Refining a helical minibinder against a FabA/FabZ dehydratase

The target was a beta-hydroxyacyl-(acyl-carrier-protein) dehydratase of the FabA/FabZ family from Eubacteriales, an enzyme of fatty acid synthesis. The site combined a hydrophobic patch of helix, an exposed strand edge and loops rich in aromatic residues.

Target sequence: MRYIFIDKIKNIDKASIEGSKFLCLNEDIFKDHFPNYPMLPAALMVEASIQLGRIFIWKESDFRYTLLPVSFEKFKFYNVITPGNILDISLSINNQEKIEYSINNIISLKTTGYYNEKKCFQGVIAFNIMSFEKLHNEKKCREYLDFLISNYQNDKNVI

Starting binder, 89 residues: SEKERENMKQTIFTLVNLLQLLEFTRNFIERSKNPELIREAQRLAQSIKDEIEKHVSDVPPGYVEEAIKEGRREFEQMRQIFLQIVADD

The predicted pose of the binder on its target:
């Protein structure tokens, strides 16, 4: 994974995950899109949502499964995202559907993105559930998830 | 009305972003060497086209053509970064 789009887990439970990405002006993506008006492209908003969904299922399945997007549904984009602040993404199980974690089943997750207290996008991503090892290296992904979980636990323990 | 103009602007903005996503997905399909990933990306591309079609009927044809041009321009500006993302996945 060359581009990491989730820096922090803000909340996680059995039905949802919230994560964030700090958007720094120095990131390469803003040099090219666009030189006079840096903004986050929609493809990377969606990539961030996919990465957050993968984090969710890796933790829930102990790296047995991963997600591959197969459908975008009910997508709307509301506001431009410019660097200098935090992109917050929330993913949740769509319409309280029954979750069956098995290879080739479909799970649908509702994504909502917020930036500067404004909704910037929302939609539903349907994912095919796949074997983790088909797409990822467990060592790298486990190190990344361990980092995210450690920081999340430390935030919860601060007095 | 003011609300109708804002709804039109939001629909056009959504179309531009969906068209960028379609271009990104088509580029992945063209460059991927994994048949399973290609098949899933083709299904994804079709769903994006279906989403686009839902919004197209709500705007005048001239706006649709402009949204297509803008979506392609946005993809081309990000082409190098998109190619790097695809190559590693």
């Amino acid at each position: 994974m060359r581009y990491i789009f989730i820096d922090k887990i803000k909340n996680i439970d059995k039905a949802s995950i919230e994560g964030s990405k700090f958007l720094c002006l120095n990131e390469d993506i803003f040099k090219d899109h666009f030189p006079n008006y840096p903004m986050l492209p929609a493809a990377l908003m969606v990539e961030a949502s996919i990465q957050l969904g993968r984090i969710f299922i890796w933790k829930e399945s102990d790296f047995r499964y991963t997600l591959l997007p197969v459908s975008f549904e009910k997508f709307k984009f509301y506001n431009v995202i410019t660097p200098g602040n935090i992109l917050d993404i929330s993913l949740s199980i769509n319409n309280q559907e029954k979750i069956e974690y098995s290879i080739n089943n479909i799970i649908s997750l509702k994504t909502t993105g917020y930036y500067n207290e404004k909704k910037c996008f929302q939609g539903v991503i349907a994912f095919n559930i796949m074997s983790f090892e088909k797409l990822h290296n467990e060592k790298k992904c486990r190190e990344y998830l361990d980092f995210l979980i450690s920081n999340y636990q430390n935030d919860k323990n601060v007095i | 009305s003011e609300k109708e103009r804002e709804n039109m602007k939001q629909t056009i903005f959504t179309l531009v972003n969906l068209l960028q996503l379609l271009e990104f997905t088509r580029n992945f399909i063209e460059r991927s060497k994994n048949p399973e990933l290609i098949r899933e990306a083709q299904r994804l591309a079709q769903s994006i086209k279906d989403e686009i079609e839902k919004h197209v009927s709500d705007v005048p044809p001239g706006y649709v053509e402009e949204a297509i041009k803008e979506g392609r321009r946005e993809f081309e500006q990000m082409r190098q970064i998109f190619l790097q993302i695809v190559a590693d996945d």

The binder's first helix lay against the target's Ala42, Ala43 and Phe77, its second followed the strand around Val70 and Phe72, and its third reached Tyr3, Ile29 and Phe34. All structures and effects described here came from a prediction model and may not reflect real binding.

Each mutant was compared with the baseline, the best design so far. Replaced residues always belong to the binder, and the partners they touch to the target.

Gln20Ile/Ser47Trp/Arg73His came first. Gln20 had hydrogen-bonded to the backbone of Ala42 and Ala43, Ser47 to that of Phe72, and Arg73 had rested on Phe34. The bottom line was far poorer predicted binding. No reliable pose emerged, perhaps because isoleucine and tryptophan could not reproduce those backbone bonds.

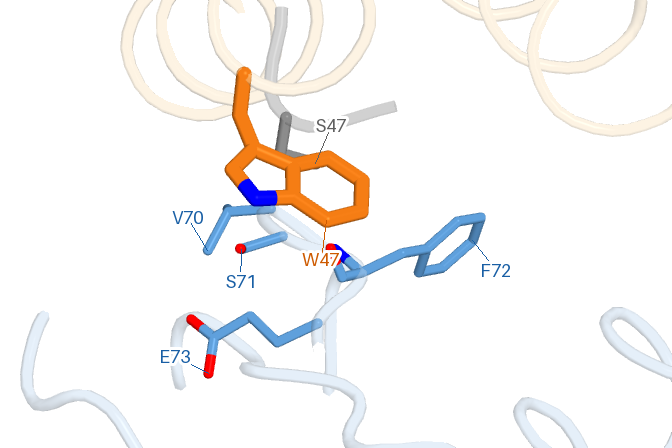
Ser47Trp, overlaid on the earlier pose near the target's Val70 to Glu73, with the old side chain gray, the new one orange and the target blue. The close-ups each come from a single predicted structure, whose polar contacts are dashed; the text goes by what most predictions agree on, which may be fewer bonds.

Ser47Ala/Arg73Lys/Ile85Ala revisited the partners of Phe72 and Phe34 and shortened Ile85, which had touched Tyr3. In the model, it appeared to compromise binding severely. Its placement was uncertain, and losing the serine hydroxyl was one plausible cause.

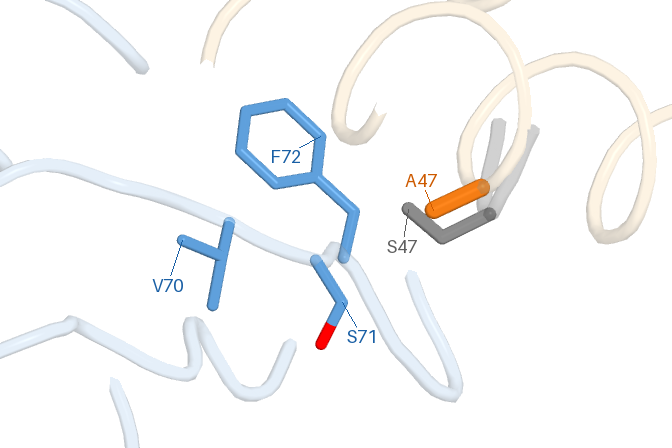
Ser47Ala beside the target's Val70, Ser71 and Phe72.

Asn17Gln/Leu21Trp/Asp88Met changed two residues lying on Ala42 and Phe77, plus Asp88, which had formed a salt bridge with Arg2. Afterwards, predicted affinity was about the same, and the baseline stayed. Gln17 kept Phe77, Trp21 held on to Ala43, Val46 and Phe72, and Met88 found no lasting partner. The hydrophobic patch apparently had room for a larger ring.

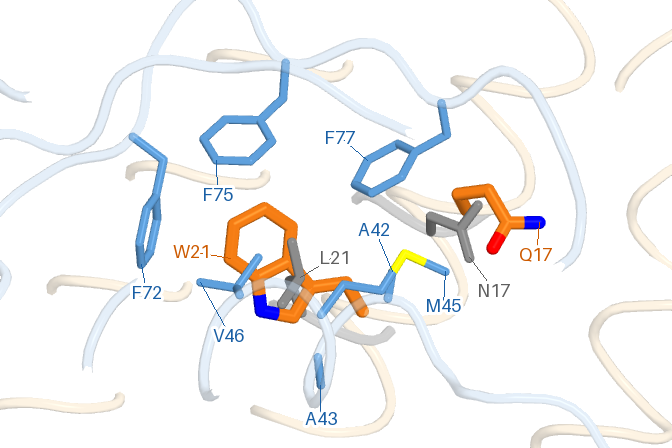
Leu21Trp and Asn17Gln near the target's Ala42, Val46, Phe72 and Phe77.

In Leu44Met/Met78Leu, Leu44 had covered Pro69 through Phe72, with a main-chain hydrogen bond to Val70, while Met78 had touched Ile29, Asp32, His33 and Pro41. The mutant was classified as strongly affinity-reducing in the prediction. Met44 retained only Phe72, and Leu78 met only Met39. Both remained hydrophobic, so shape probably mattered.

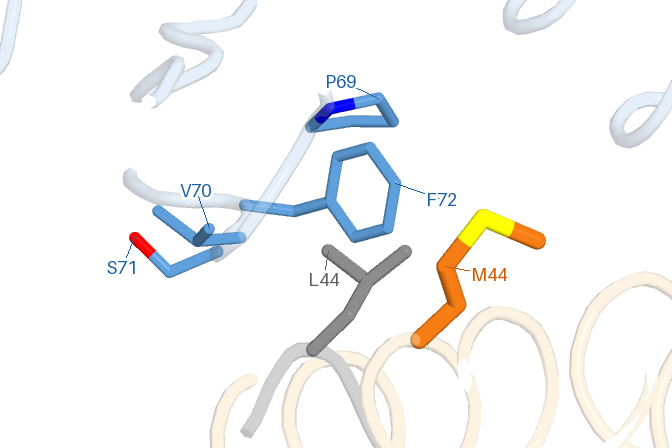
Leu44Met against the target's Pro69 to Phe72.

Asn17Glu/Leu21Ala/Glu36Asp altered the pair over Ala42 and Phe77 and shortened Glu36, the salt-bridge partner of Lys134. The computed verdict was highly detrimental. The model could not place the binder with confidence, possibly because alanine left the hydrophobic patch uncovered while glutamate brought a charge beside it.

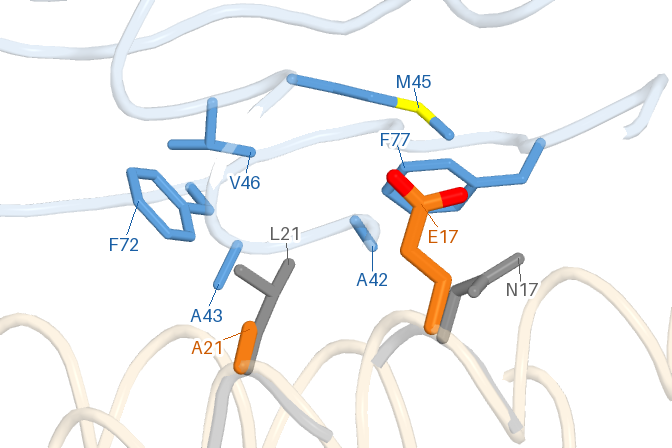
Leu21Ala and Asn17Glu, overlaid on the earlier pose near the target's Ala42, Val46 and Phe77.

Glu36Lys/Arg43Gln/Ile85Arg replaced the partners of Lys134 and Tyr3, along with Arg43, which had grazed Val70. It was a predicted loss for binding. Lys36 only brushed Met130, Gln43 still grazed Val70, and Arg85 had no stable contact. Repulsion from Lys134 or lost hydrophobic packing may have contributed.

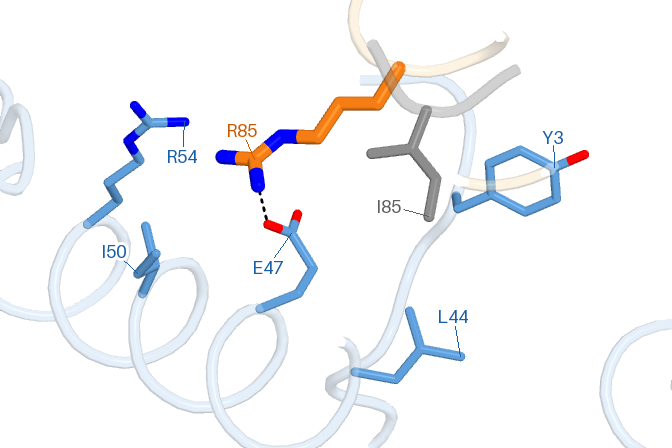
Ile85Arg near the target's Tyr3, Glu47 and Arg54.

Ser47Tyr/Glu74Val/Phe82Asn changed the serine at the strand edge, Glu74 on Phe34, and Phe82, which had covered the target's Pro41, Ala43 and Leu44. The bottom line was much weaker modelled binding. No dependable pose resulted. Tyrosine likely held its hydroxyl too far out to replace serine's, and asparagine offered little hydrophobic surface.

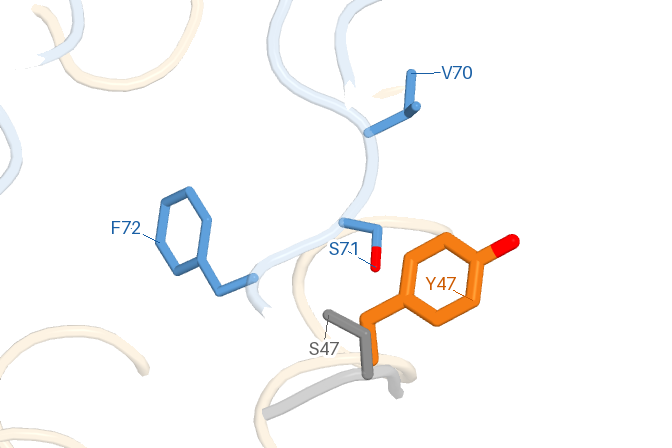
Ser47Tyr beside the target's Val70, Ser71 and Phe72.

In Leu18Asp/Leu44Asn/Met78Tyr, Leu18 had lightly touched Phe75 and Phe77, Leu44 had lain along the strand, and Met78 had sat by His33. The computation suggested badly compromised binding. Without a trustworthy pose the cause stayed unclear, though burying aspartate near aromatic rings is usually costly.

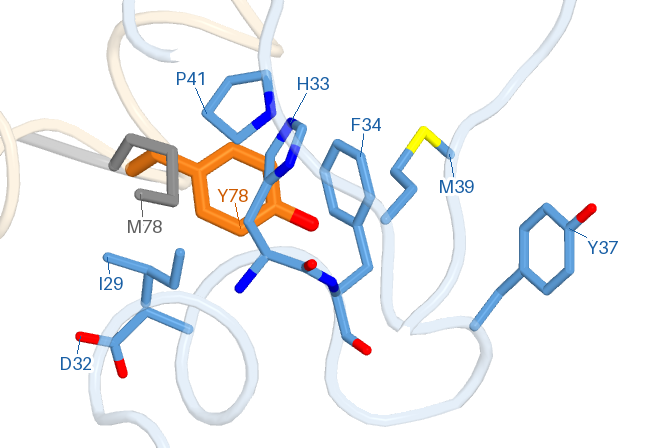
Met78Tyr, overlaid on the earlier pose near the target's Ile29, His33 and Pro41.

Phe24Tyr/Leu44Glu/Glu74Tyr replaced residues resting on Ala43, the strand and Phe34, respectively. After these changes, expected affinity was far lower. The binding mode was unresolved, but a carboxylate at position 44 probably suited Val70 and Phe72 poorly.

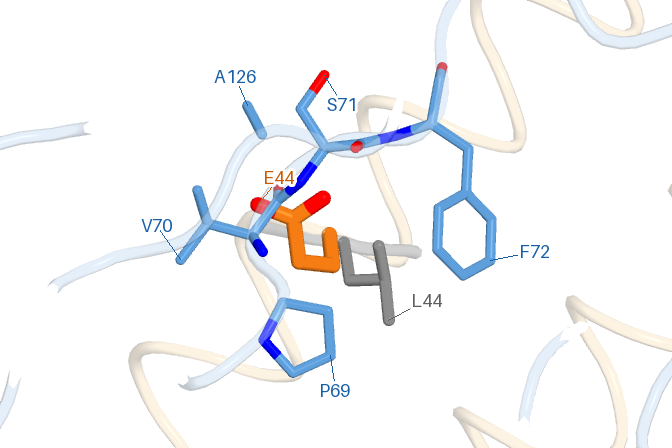
Leu44Glu, overlaid on the earlier pose near the target's Pro69 to Phe72.

Met78Tyr/Ile81Val paired the methionine by His33 with Ile81, which had touched Tyr3, Asp28 and Ile29. Classified by the model as affinity-enhancing, it became the baseline. Tyr78 packed against His33 and hydrogen-bonded to the backbone of Met39, while Val81 kept Ile29, although binder contacts with Phe34 were lost. Tyrosine may have served as both packing ring and polar anchor, which suggested that its earlier poor showing depended on its companions.

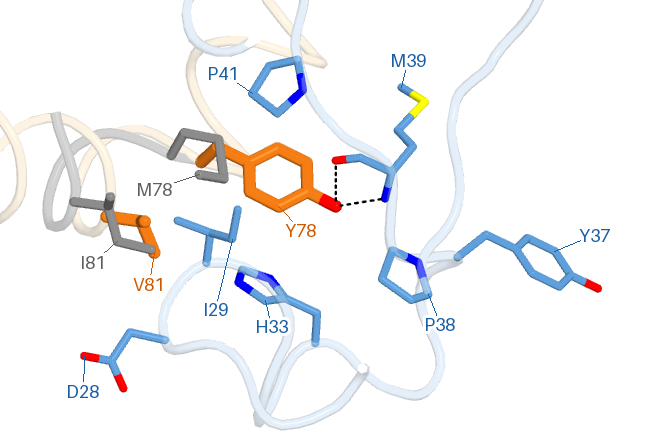
Met78Tyr and Ile81Val near the target's Ile29, His33 and Met39.

In Thr14Asn/Asp88Asn, Thr14 had touched Lys76 and bonded to the backbone of Phe77, and Asp88 lay against Arg2. The predicted verdict was strongly detrimental. Both asparagines preserved these contacts, which therefore did not explain the drop.

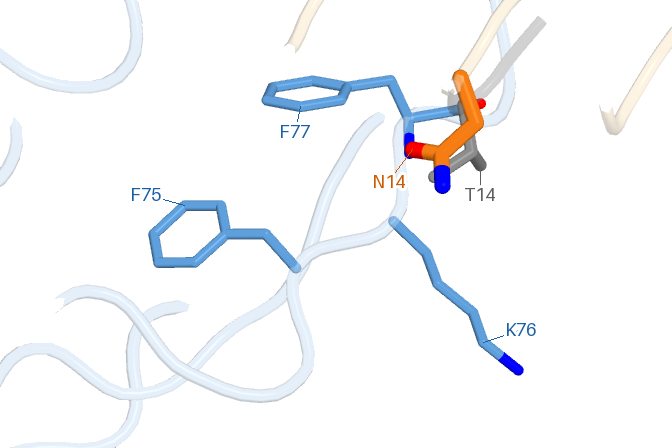
Thr14Asn beside the target's Phe75, Lys76 and Phe77.

Ser47Leu/Val86Gln/Asp89Tyr replaced the serine bonded to Phe72 and two residues without regular partners. It was a large computed loss for binding. Tyr89 gained a hydrogen bond to Arg54 and Gln86 stayed free, but Leu47 touched only Ser71, and the binder's Glu51 lost its bond to the Phe75 backbone. A looser hold on the strand edge was the likely cost.

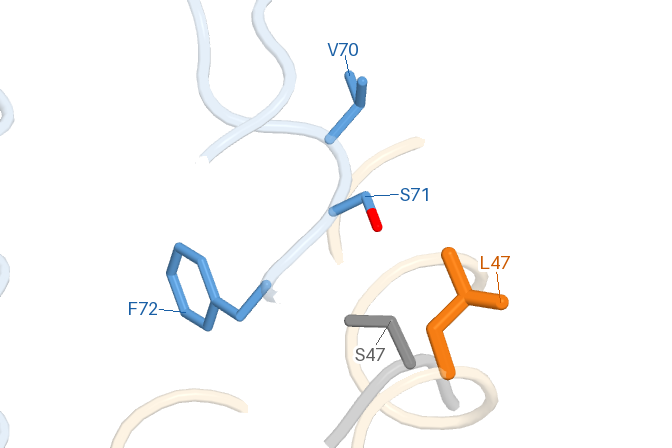
Ser47Leu beside the target's Val70, Ser71 and Phe72.

In Phe24Tyr/Glu36Asp/Glu40Ser, Phe24 had rested on Ala43, Glu36 had paired with Lys134, and Glu40 had lain across Leu68 and Val70. The bottom line was improved predicted binding, and this became the baseline. Tyr24 kept Ala43, Asp36 traded the salt bridge for contact with Met130, and Ser40 hydrogen-bonded to the backbone of Pro69. The binder's Ser47 also gained a bond to Ser71. Short polar side chains seemed to suit the strand, though no replacement was tested alone.

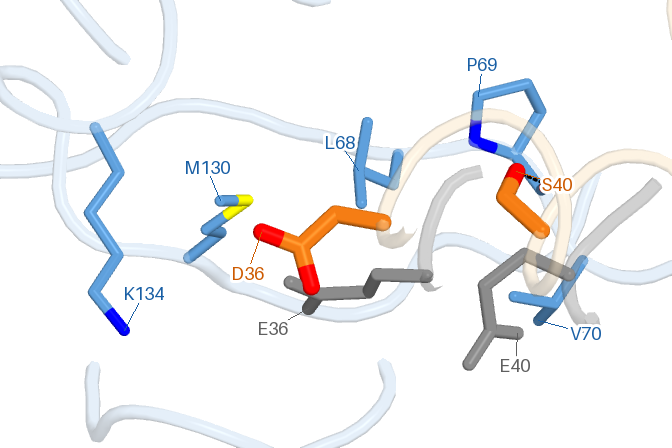
Glu40Ser and Glu36Asp near the target's Leu68, Pro69, Met130 and Lys134.

Gln20Asp/Gln77Glu/Val81Ile changed Gln20, bonded to Ala42 and Ala43, Gln77, touching Asn36, and Val81, touching Tyr3 and Ile29. According to the model, it appeared to compromise binding. The pose shifted, leaving Asp20 with faint contacts and Glu77 and Ile81 with nothing steady. The third helix may have sat less snugly.

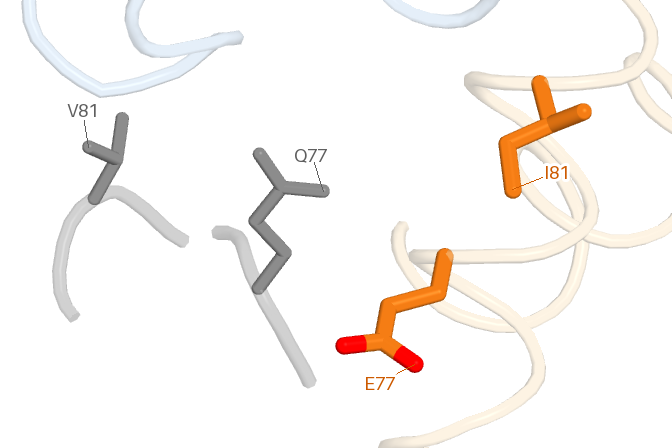
Val81Ile and Gln77Glu, with the old binder overlaid on the new pose and no target residue close enough to draw.

In Thr14Asn/Gln20Asp/Leu44Ala, Thr14 had bonded to the backbone of Phe77, Gln20 to that of Ala42 and Ala43, and Leu44 had covered Pro69 through Phe72. Afterwards, predicted affinity was higher, making this the baseline. Asn14 kept the Phe77 bond, Asp20 kept the Ala43 bond, and Ala44 packed on Val70 and Phe72 with a main-chain bond to Val70. The binder's Tyr24 and Glu74 gained hydrogen bonds to the target's Glu47 and His33. Alanine perhaps let the helix settle closer than methionine, asparagine or glutamate could. Asn14 and Asp20 had each appeared in weaker mutants, so context evidently mattered.

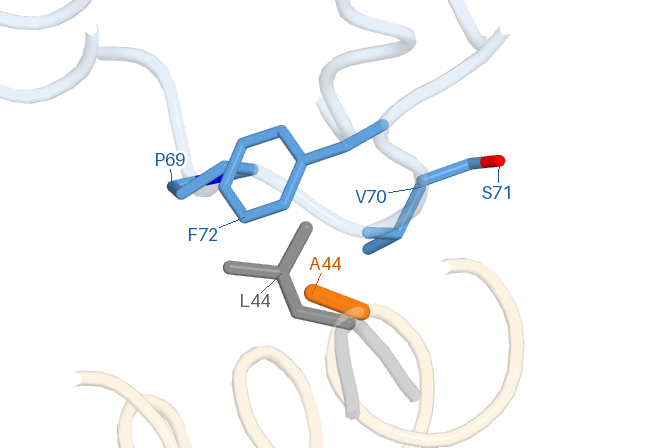
Leu44Ala against the target's Pro69 to Phe72.

Val16Ile/Asp88Asn changed Val16, which had no consistent partner, and Asp88, which just reached Arg2. Its computed classification was strongly affinity-reducing. Neither new residue engaged the target, and the pose moved, breaking the new bonds to Glu47 and His33. The local contacts offered no clear reason.

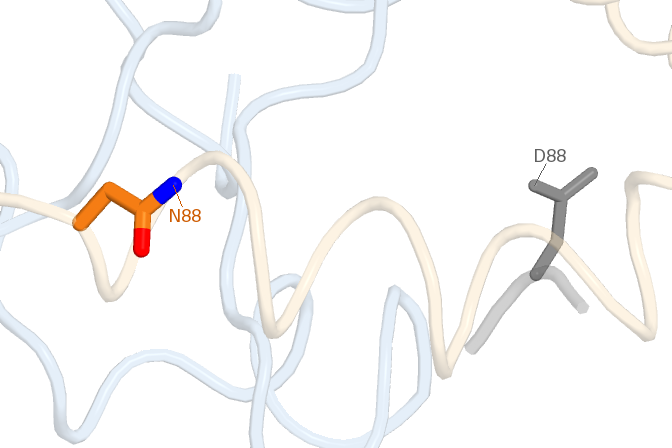
Asp88Asn, with the old binder overlaid on the new pose and no target residue close enough to draw.

The best design carried Thr14Asn/Gln20Asp/Phe24Tyr/Glu36Asp/Glu40Ser/Leu44Ala/Met78Tyr/Ile81Val. It was predicted to bind far better than the start, with a confidently modelled interface.

Final binder: SEKERENMKQTIFNLVNLLDLLEYTRNFIERSKNPDLIRSAQRAAQSIKDEIEKHVSDVPPGYVEEAIKEGRREFEQYRQVFLQIVADD

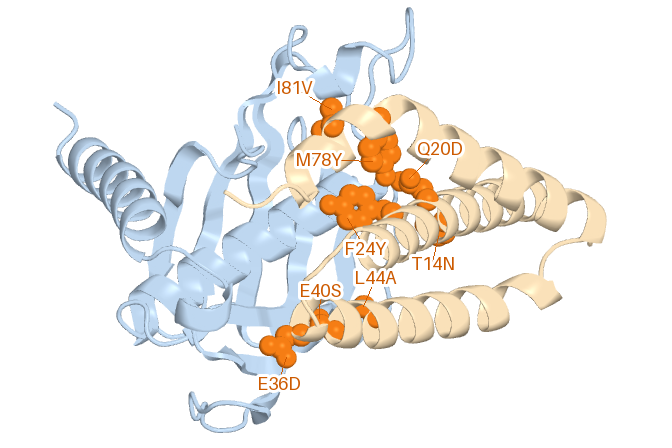
The whole final complex, with the target pale blue, the binder pale orange and the changed side chains as orange spheres.

The predictions favored a binder that covered this target's hydrophobic patches while hydrogen-bonding to its exposed backbone. On the first helix, that meant aromatic Phe13 over the target's Phe77 to Val80, a sizable hydrophobe at 21 over Val46 and Phe72, polar side chains at 14 and 20, and Tyr24 reaching Glu47. On the second, small Ser40, Ala44 and Ser47 fitted the target's strand from Pro69 to Phe72. On the third, Tyr78 and Val81 met the target's His33 and Ile29, with hydrophobic Ile85 alongside.

The predictions argued against replacing the binder's Ser47, putting methionine or polar side chains at 44, shrinking 21, or using Asp88Asn, although methionine was tolerated at 88. The starting salt bridges to the target's Lys134 and Arg2 appeared dispensable. Because replacements always came in groups, these preferences applied most safely to combinations.